Client: The target is chromophore lyase CpcS/CpeS from Nostocales: MSFLILISMTIVQTPASSSNSFPQNWQGTWSGTMFNSPVQGRSQTVPMTLRIQPISNNPMRYSWQITYGTGAKKLVRNYELVAKDQGASHFVIDEKDGTLIDAWWVGDRLYSQFRVKNRLLNTQYERQSNRLHYELVTYQSVSSAQGENEQQKVPFESYQLQVVQSAELSLAK

The starting minibinder is: MLDFEAAILRKPQAAIMTVKLPDGEVTFLVWSERKGNKYIISVVVLEGTPDEEEALEELKKRFEEAAKEEGEADVEIEIERKD

Here is the predicted structure of the unmutated complex.
């Protein structure tokens, strides 16, 4: 007597397309308004542009230029996006000052996360059609010991939300 | 306690900071860059009604104290306003 256990794990893979692959298909100038929303205090808005272009003679690198503000009152960040593997899942944001931020391409989004002192920052980007979503969430870590009594306390760390920055950027023609 | 400023110095990111003065507030977009023995704090005024010079000086003091708390009291802080 045989049991037929049908384990059907259907992995639906979208065929790779050279014309529709990240980061090549994110090239362009993406512009909009960034909303800075602290948990406490007033929100602010800032014009934001992200320019993504291939770098000549280096197919593994794209410019990742972030501009805040407009005209003479602007701040420009000349970052680069660097592919770190041939599967194109592991990238680095090279801040060009010796700082390298790991970034991961998962589920059609680019994720990064790092901690400086007691601040944890999580950033994500997602393109849908001619709109590019940007989000950065900043947390402050707080360490404690939690348990019913002193002998049962274990180290515990919470992450308290401080600021959300978000933008919906449009592809310029 | 200047953990926000210290994080900006250690890992530059665009940040929005508000300086409160007795006669109002000034809100800045800020960015930090280390060059040799200096931190260059680039700023753009986003909103404000009080004297911008007084607000910039207060901002400089906050970054100076943050650098001191991080063990970098001898690193110079320079504010660079973008026009």
């Amino acid at each position: 007597m045989s049991f037929l256990i049908l384990i059907s794990m259907t992995i639906v893979q979208t065929p790779a397309s050279s014309s529709n692959s990240f980061p090549q298909n994110w090239q362009g100038t993406w512009s909009g308004t960034m909303f800075n929303s602290p948990v406490q205090g007033r929100s602010q808005t800032v014009p934001m542009t992200l320019r993504i272009q291939p770098i000549s003679n280096n197919p593994m690198r794209y410019s990742w230029q972030i501009t805040y503000g407009t005209g003479a009152k602007k701040l420009v960040r000349n970052y680069e996006l660097v592919a770190k593997d041939q599967g194109a899942s592991h990238f680095v944001i090279d801040e060009k000052d010796g700082t390298l931020i790991d970034a991961w391409w998962v589920g059609d989004r680019l994720y990064s996360q790092f901690r400086v002192k007691n601040r944890l920052l999580n950033t994500q980007y997602e393109r849908q059609s001619n709109r590019l979503h940007y989000e950065l969430v900043t947390y402050q870590s707080v360490s404690s010991a939690q348990g019913e009594n002193e002998q049962q306390k274990v180290p515990f760390e919470s992450y308290q939300l401080q600021v959300v920055q978000s933008a919906e950027l449009s592809l310029a023609k | 306690m200047l953990d926000f400023e210290a994080a900006i110095l250690r890992k530059p990111q665009a940040a929005i900071m508000t300086v409160k003065l007795p006669d109002g507030e000034v809100t800045f977009l800020v960015w930090s860059e280390r060059k040799g023995n200096k931190y260059i704090i680039s700023v753009v005024v986003l909103e404000g009604t009080p004297d911008e010079e007084e607000a910039l000086e207060e901002l400089k003091k906050r970054f100076e104290e943050a650098a001191k708390e991080e063990g970098e009291a001898d690193v110079e802080i320079e504010i660079e306003r973008k026009d």

Consultant: Every structure and effect discussed here comes from computer prediction rather than measurement.

Client: Binder K11 forms a salt bridge with target E95, P12 grazes that region, and L29 rests on target Y68 and L75. Do K11I, P12Q and L29Y leave affinity intact?

Consultant: No, predicted affinity drops sharply, with no reliable binding position. Losing the charge pair or crowding the interface with tyrosine could contribute. The start remains the parent, our best design so far.

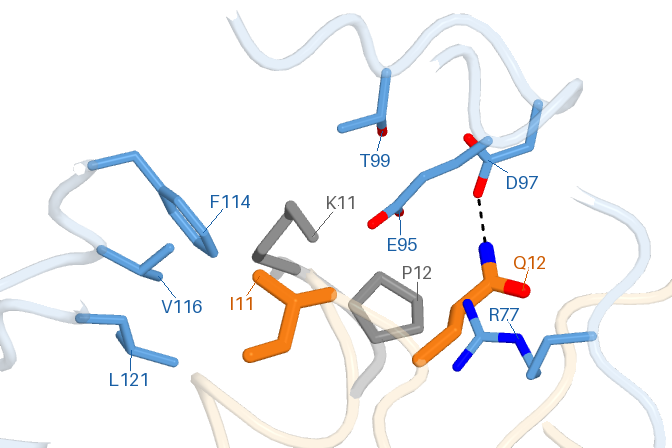
K11I and P12Q near target R77, E95 and F114, with old side chains gray, new ones orange and target residues blue. Here and below, any dashes link polar atoms that lie close in one sampled model; a bond that most other predictions lack is treated as absent in the text.

Client: Binder V44 touches target K73 and L75, while V45 brushes K73. Does binding go down with V44E and V45W?

Consultant: Yes, predicted binding falls steeply, and the placement becomes uncertain. Glutamate may suit the leucine contact poorly, or tryptophan may be too bulky.

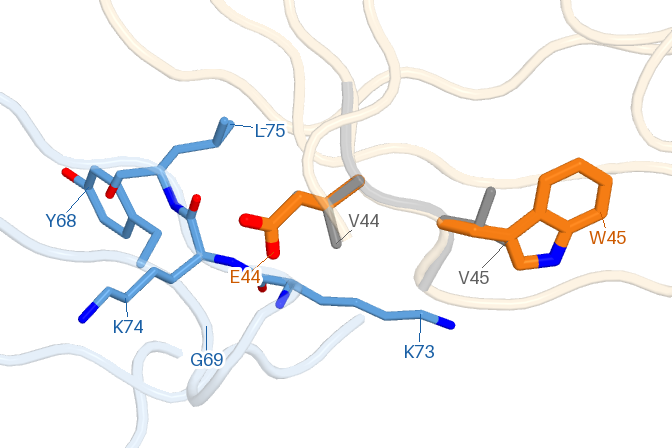
V44E and V45W with target K73, K74 and L75.

Client: Binder F4 contacts target R119, I16 meets target N36 and Q44, and E25 has no steady partner. Would you expect F4Y, I16Y and E25W to destabilise the complex?

Consultant: Yes, it is likely much less stable, and no dependable arrangement emerges. All three side chains grow, so crowding is possible.

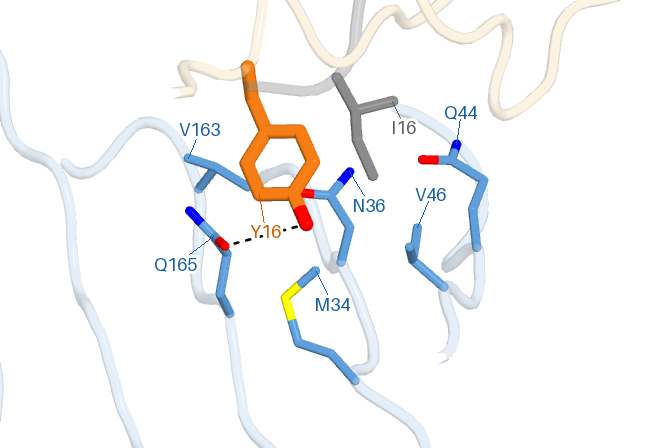
I16Y with target M34, N36 and Q44.

Client: Binder Q13 skims target F114, L121 and L136. Explain what Q13L does alongside I16N, which alters that same N36 and Q44 contact.

Consultant: The pair greatly impairs predicted binding and leaves the docking unresolved. Asparagine may lack the nonpolar surface isoleucine supplies, though either swap could be responsible.

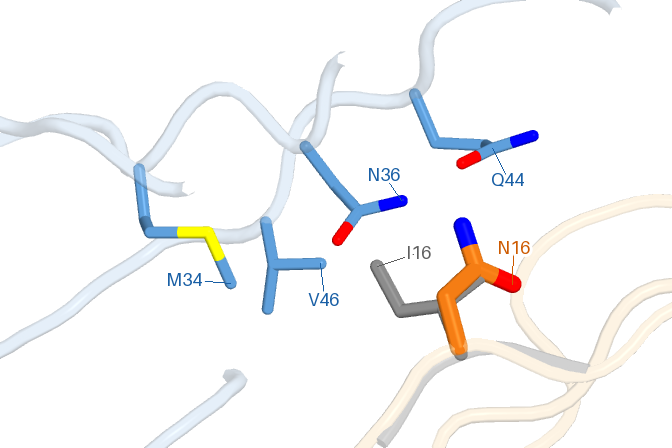
I16N with target N36, Q44 and V46.

Client: Binder W31 lies against target R77 and Y79, V30 grazes target L75, and L2 makes no lasting contact. Is binding enhanced by L2S, V30L and W31L?

Consultant: Yes, predicted binding is greatly enhanced, and this becomes the parent. Binder L31 nestles against target Y68, L75, V76 and R77, while S2 and L30 add no contacts. Binder Q13 gains hydrogen bonds to target R77 and Y125, and binder D3 pairs with target K117. The smaller leucine may let the binder seat better, but its contribution is not isolated.

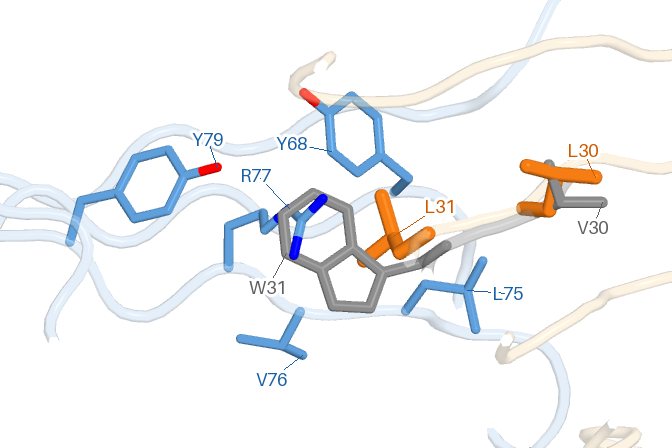
W31L and V30L with target Y68, L75, V76, R77 and Y79.

Client: Binder K11 now forms salt bridges with target E95 and D97, as binder E70 does with target K117. Do K11R and E70D leave affinity intact?

Consultant: Yes, predicted affinity is about the same, so the parent stays. Binder D70 keeps its bridge. Binder R11 loses both but finds target L121 and a backbone hydrogen bond to R77, which may compensate.

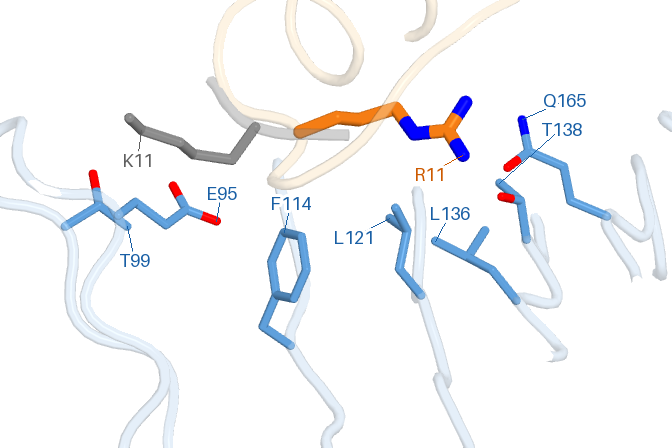
K11R with target E95, F114 and L121.

Client: Binder E47 pairs with target R42. Does binding go down when K11R comes with E47D instead?

Consultant: No, it is predicted to stay level, and neither swap is kept. Binder D47 holds the salt bridge, while R11 hydrogen-bonds to target R77 and T138. Either acid apparently reaches R42.

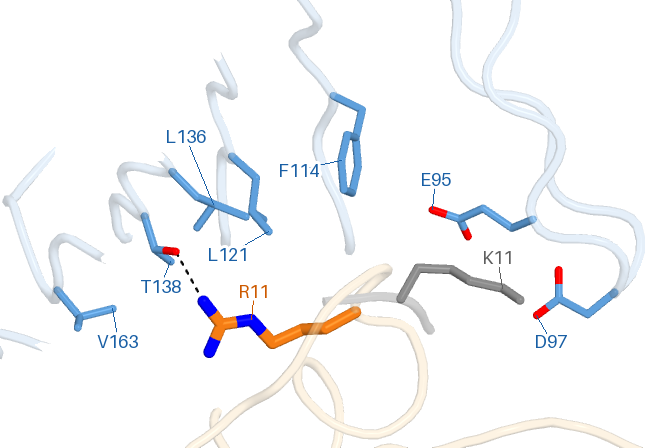
K11R with target E95, D97 and T138.

Client: Binder D3 contacts target K117 and N118, L31 sits by target Y68 and L75, and E47 bridges to target R42. Would D3S, L31F and E47I destabilise the complex?

Consultant: Yes, it is likely destabilised. Binder S3 and I47 cannot form salt bridges, and F31 loses target Y68. Removing two acids that face positive residues is a plausible cause.

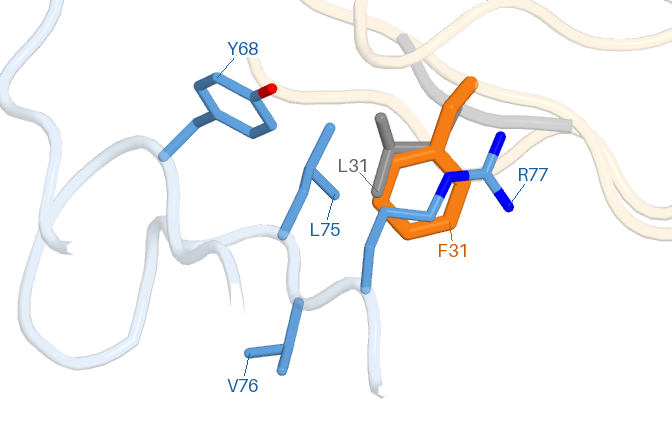
L31F with target Y68, L75, V76 and R77.

Client: Binder K82 leans on target L75, and D83 brushes target A72 and K73. Explain what K82V and D83W do with E47G, which removes target R42's partner.

Consultant: They severely impair predicted binding, leaving no trustworthy placement. Glycine sacrifices the charge and may loosen its strand, although the terminal swaps could also matter.

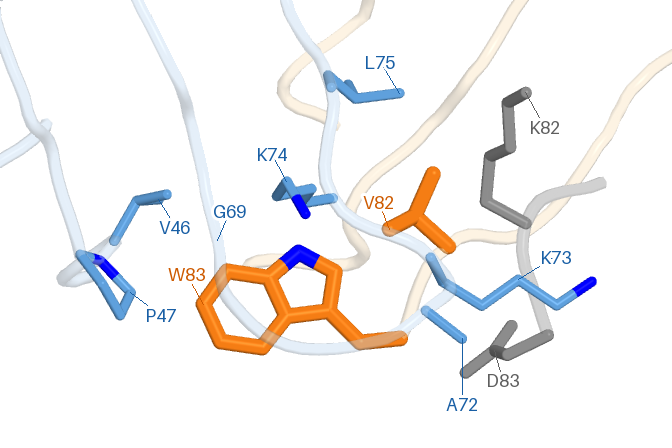
K82V and D83W with target A72, K73 and L75.

Client: Binder S32 makes a backbone hydrogen bond to target R77, while D83 only skims the target. Is binding enhanced by S32A and D83E?

Consultant: No, predicted binding is essentially unaltered, and the parent stands. Binder A32 keeps the bond, which needs no serine hydroxyl, and E83 remains peripheral.

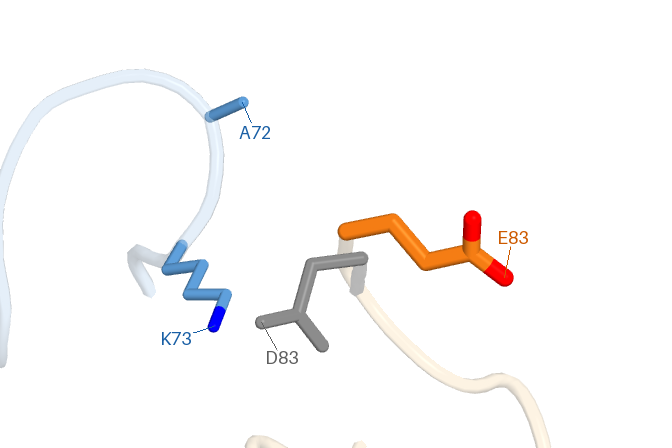
D83E with target A72 and K73.

Client: Binder A7 touches target V116 and R119, and K82 touches target L75. Do A7L and K82L leave affinity intact?

Consultant: No, predicted affinity drops. Both leucines keep those contacts and L7 adds target L121, but binder Q13 loses its bonds to target R77 and Y125. Extra bulk on the helix may displace the neighbouring loop.

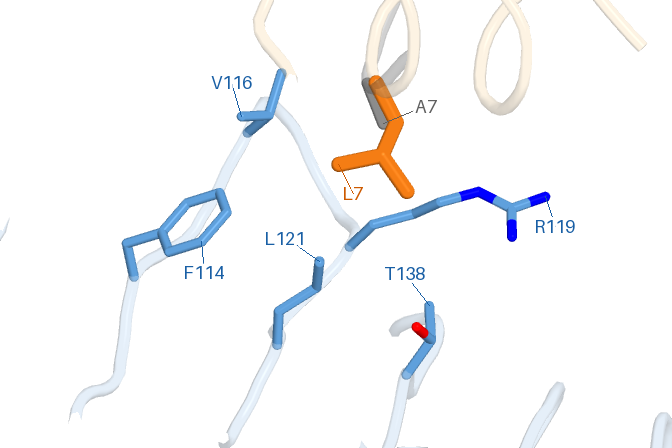
A7L with target V116, R119 and L121.

Client: Binder Q13 bonds to target R77 and Y125, A14 meets target Y68 and Q165, and V44 meets target K73 and L75. Does binding go down with Q13M, A14P and V44T?

Consultant: Yes, predicted binding declines. Binder P14 preserves its contacts, but M13 loses both hydrogen bonds and T44 scarcely reaches its partners. Those losses probably contribute.

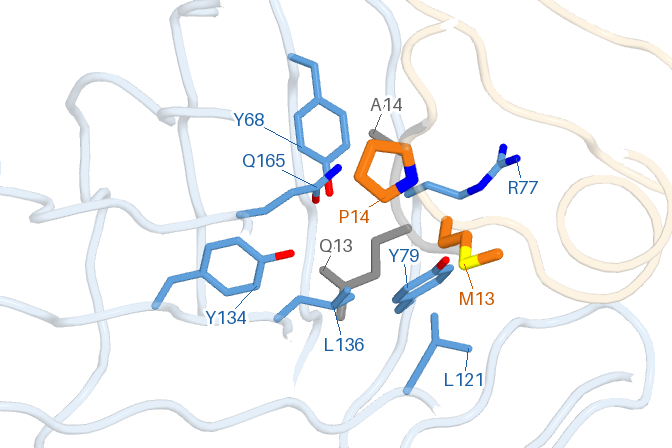
Q13M and A14P with target Y68, R77, Y79 and Q165.

Client: Binder L29 rests on target V46 and L75, while T49 has no regular partner. Would you expect L29V, S32A at the R77 backbone bond, and T49D to destabilise the complex?

Consultant: No, stability likely stays the same, and the parent is retained. Binder V29 and A32 maintain their contacts, and D49 adds none. A smaller hydrophobic residue seems sufficient at 29.

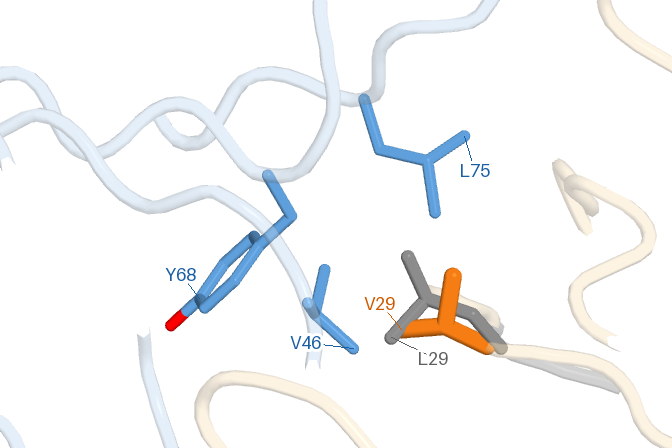
L29V with target V46, Y68 and L75.

Client: Binder A15 grazes target Q165, and P50 has no persistent contact. Explain what A15V and P50A do.

Consultant: They enhance predicted binding, making this the parent. Neither new residue steadily touches the target, so direct contacts do not explain it. Elsewhere, binder Q13 switches from target Y125 to Y134, and binder E47 gains a hydrogen bond to target Q44. Valine's preference for strands might help.

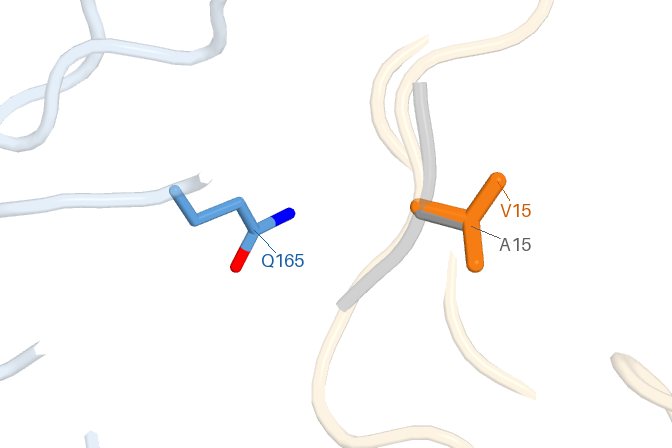
A15V with target Q165.

Client: Binder Q13 now lies against target I66 and L136 and bonds to R77 and Y134. Binder L29 still meets target V46 and L75. Is binding enhanced by Q13M and L29T?

Consultant: No, predicted binding is diminished. Binder M13 trades that network for target L121, and T29 loses target V46. Both rounds with methionine suggest that glutamine's polar tip matters, though neither isolates it.

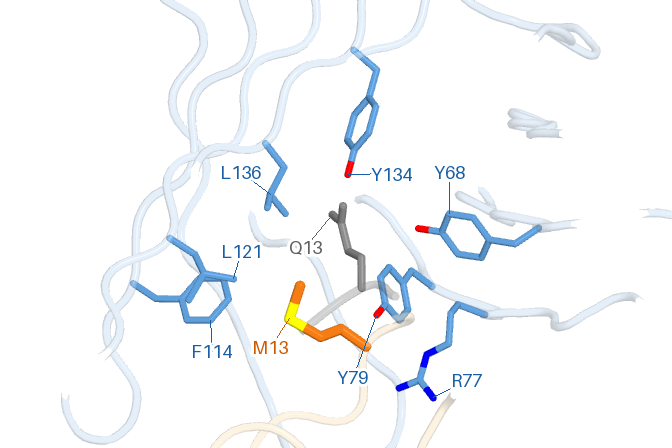
Q13M with target R77, L121, Y134 and L136.

Client: Binder A14 contacts target Y68 and Q165, I16 contacts target N36 and Q44, and L31 contacts target L75 and R77. Do A14L, I16T and L31F leave affinity intact?

Consultant: No, predicted affinity falls sharply. Binder L14 loses the backbone bond to Q165, T16 loses Q44, and F31 loses L75. Binder D3 also parts from target K117 and N118, suggesting that the altered shapes disturb the wider fit.

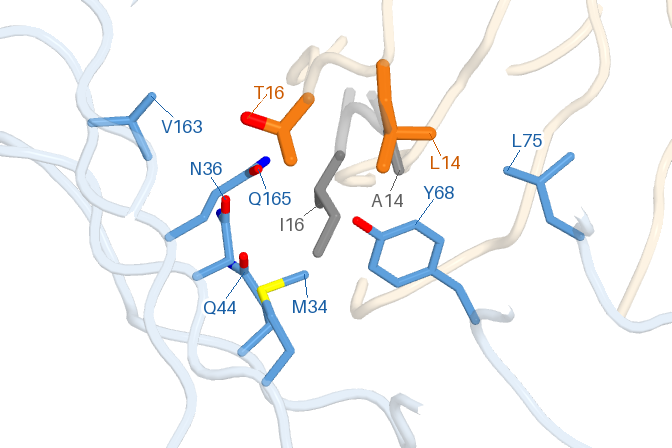
A14L and I16T with target N36, Q44, Y68 and Q165.

Client: With binder Q13 and L31 placed as before and V45 brushing target K73, does binding go down after Q13S, L31V and V45Y?

Consultant: Yes, it is predicted to weaken. Binder V31 keeps target L75 and R77, Y45 has no steady contact, and S13 makes only glancing ones. Serine is probably too short to replace glutamine.

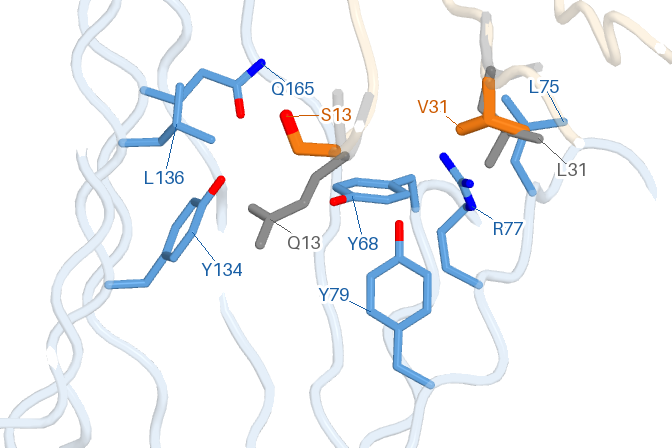
Q13S and L31V with target L75, R77, Y134 and L136.

Client: Which design ranks best overall?

Consultant: The one carrying L2S, A15V, V30L, W31L and P50A, predicted to bind far better than the start: MSDFEAAILRKPQAVIMTVKLPDGEVTFLLLSERKGNKYIISVVVLEGTADEEEALEELKKRFEEAAKEEGEADVEIEIERKD

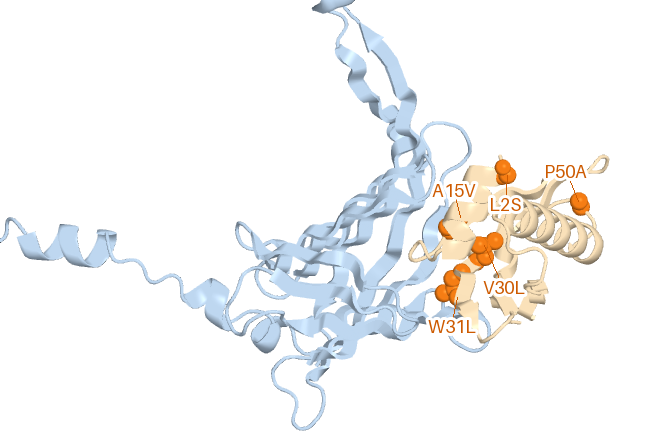
The final complex, with the target pale blue, the binder pale orange and side chains that differ from the start as orange spheres.

Client: What does this target want from a binder?

Consultant: The predictions favor modest hydrophobic side chains around target L75: leucine at binder position 31, leucine or valine at 29, and valine at 44. They also favor binder Q13 reaching target Y134, small A14 beside target Y68, I16 against target N36 and Q44, and backbone hydrogen bonds to target R77.

Around that centre, they favor acids at binder positions 3 and 70 for target K117, another at 47 for target R42, and lysine or arginine at binder position 11.

They argue against removing those charges, replacing Q13 or I16, enlarging A7 or A14, or placing aromatics at 31 or polar residues at 29 and 44. Because the swaps come in groups, each preference remains an inference.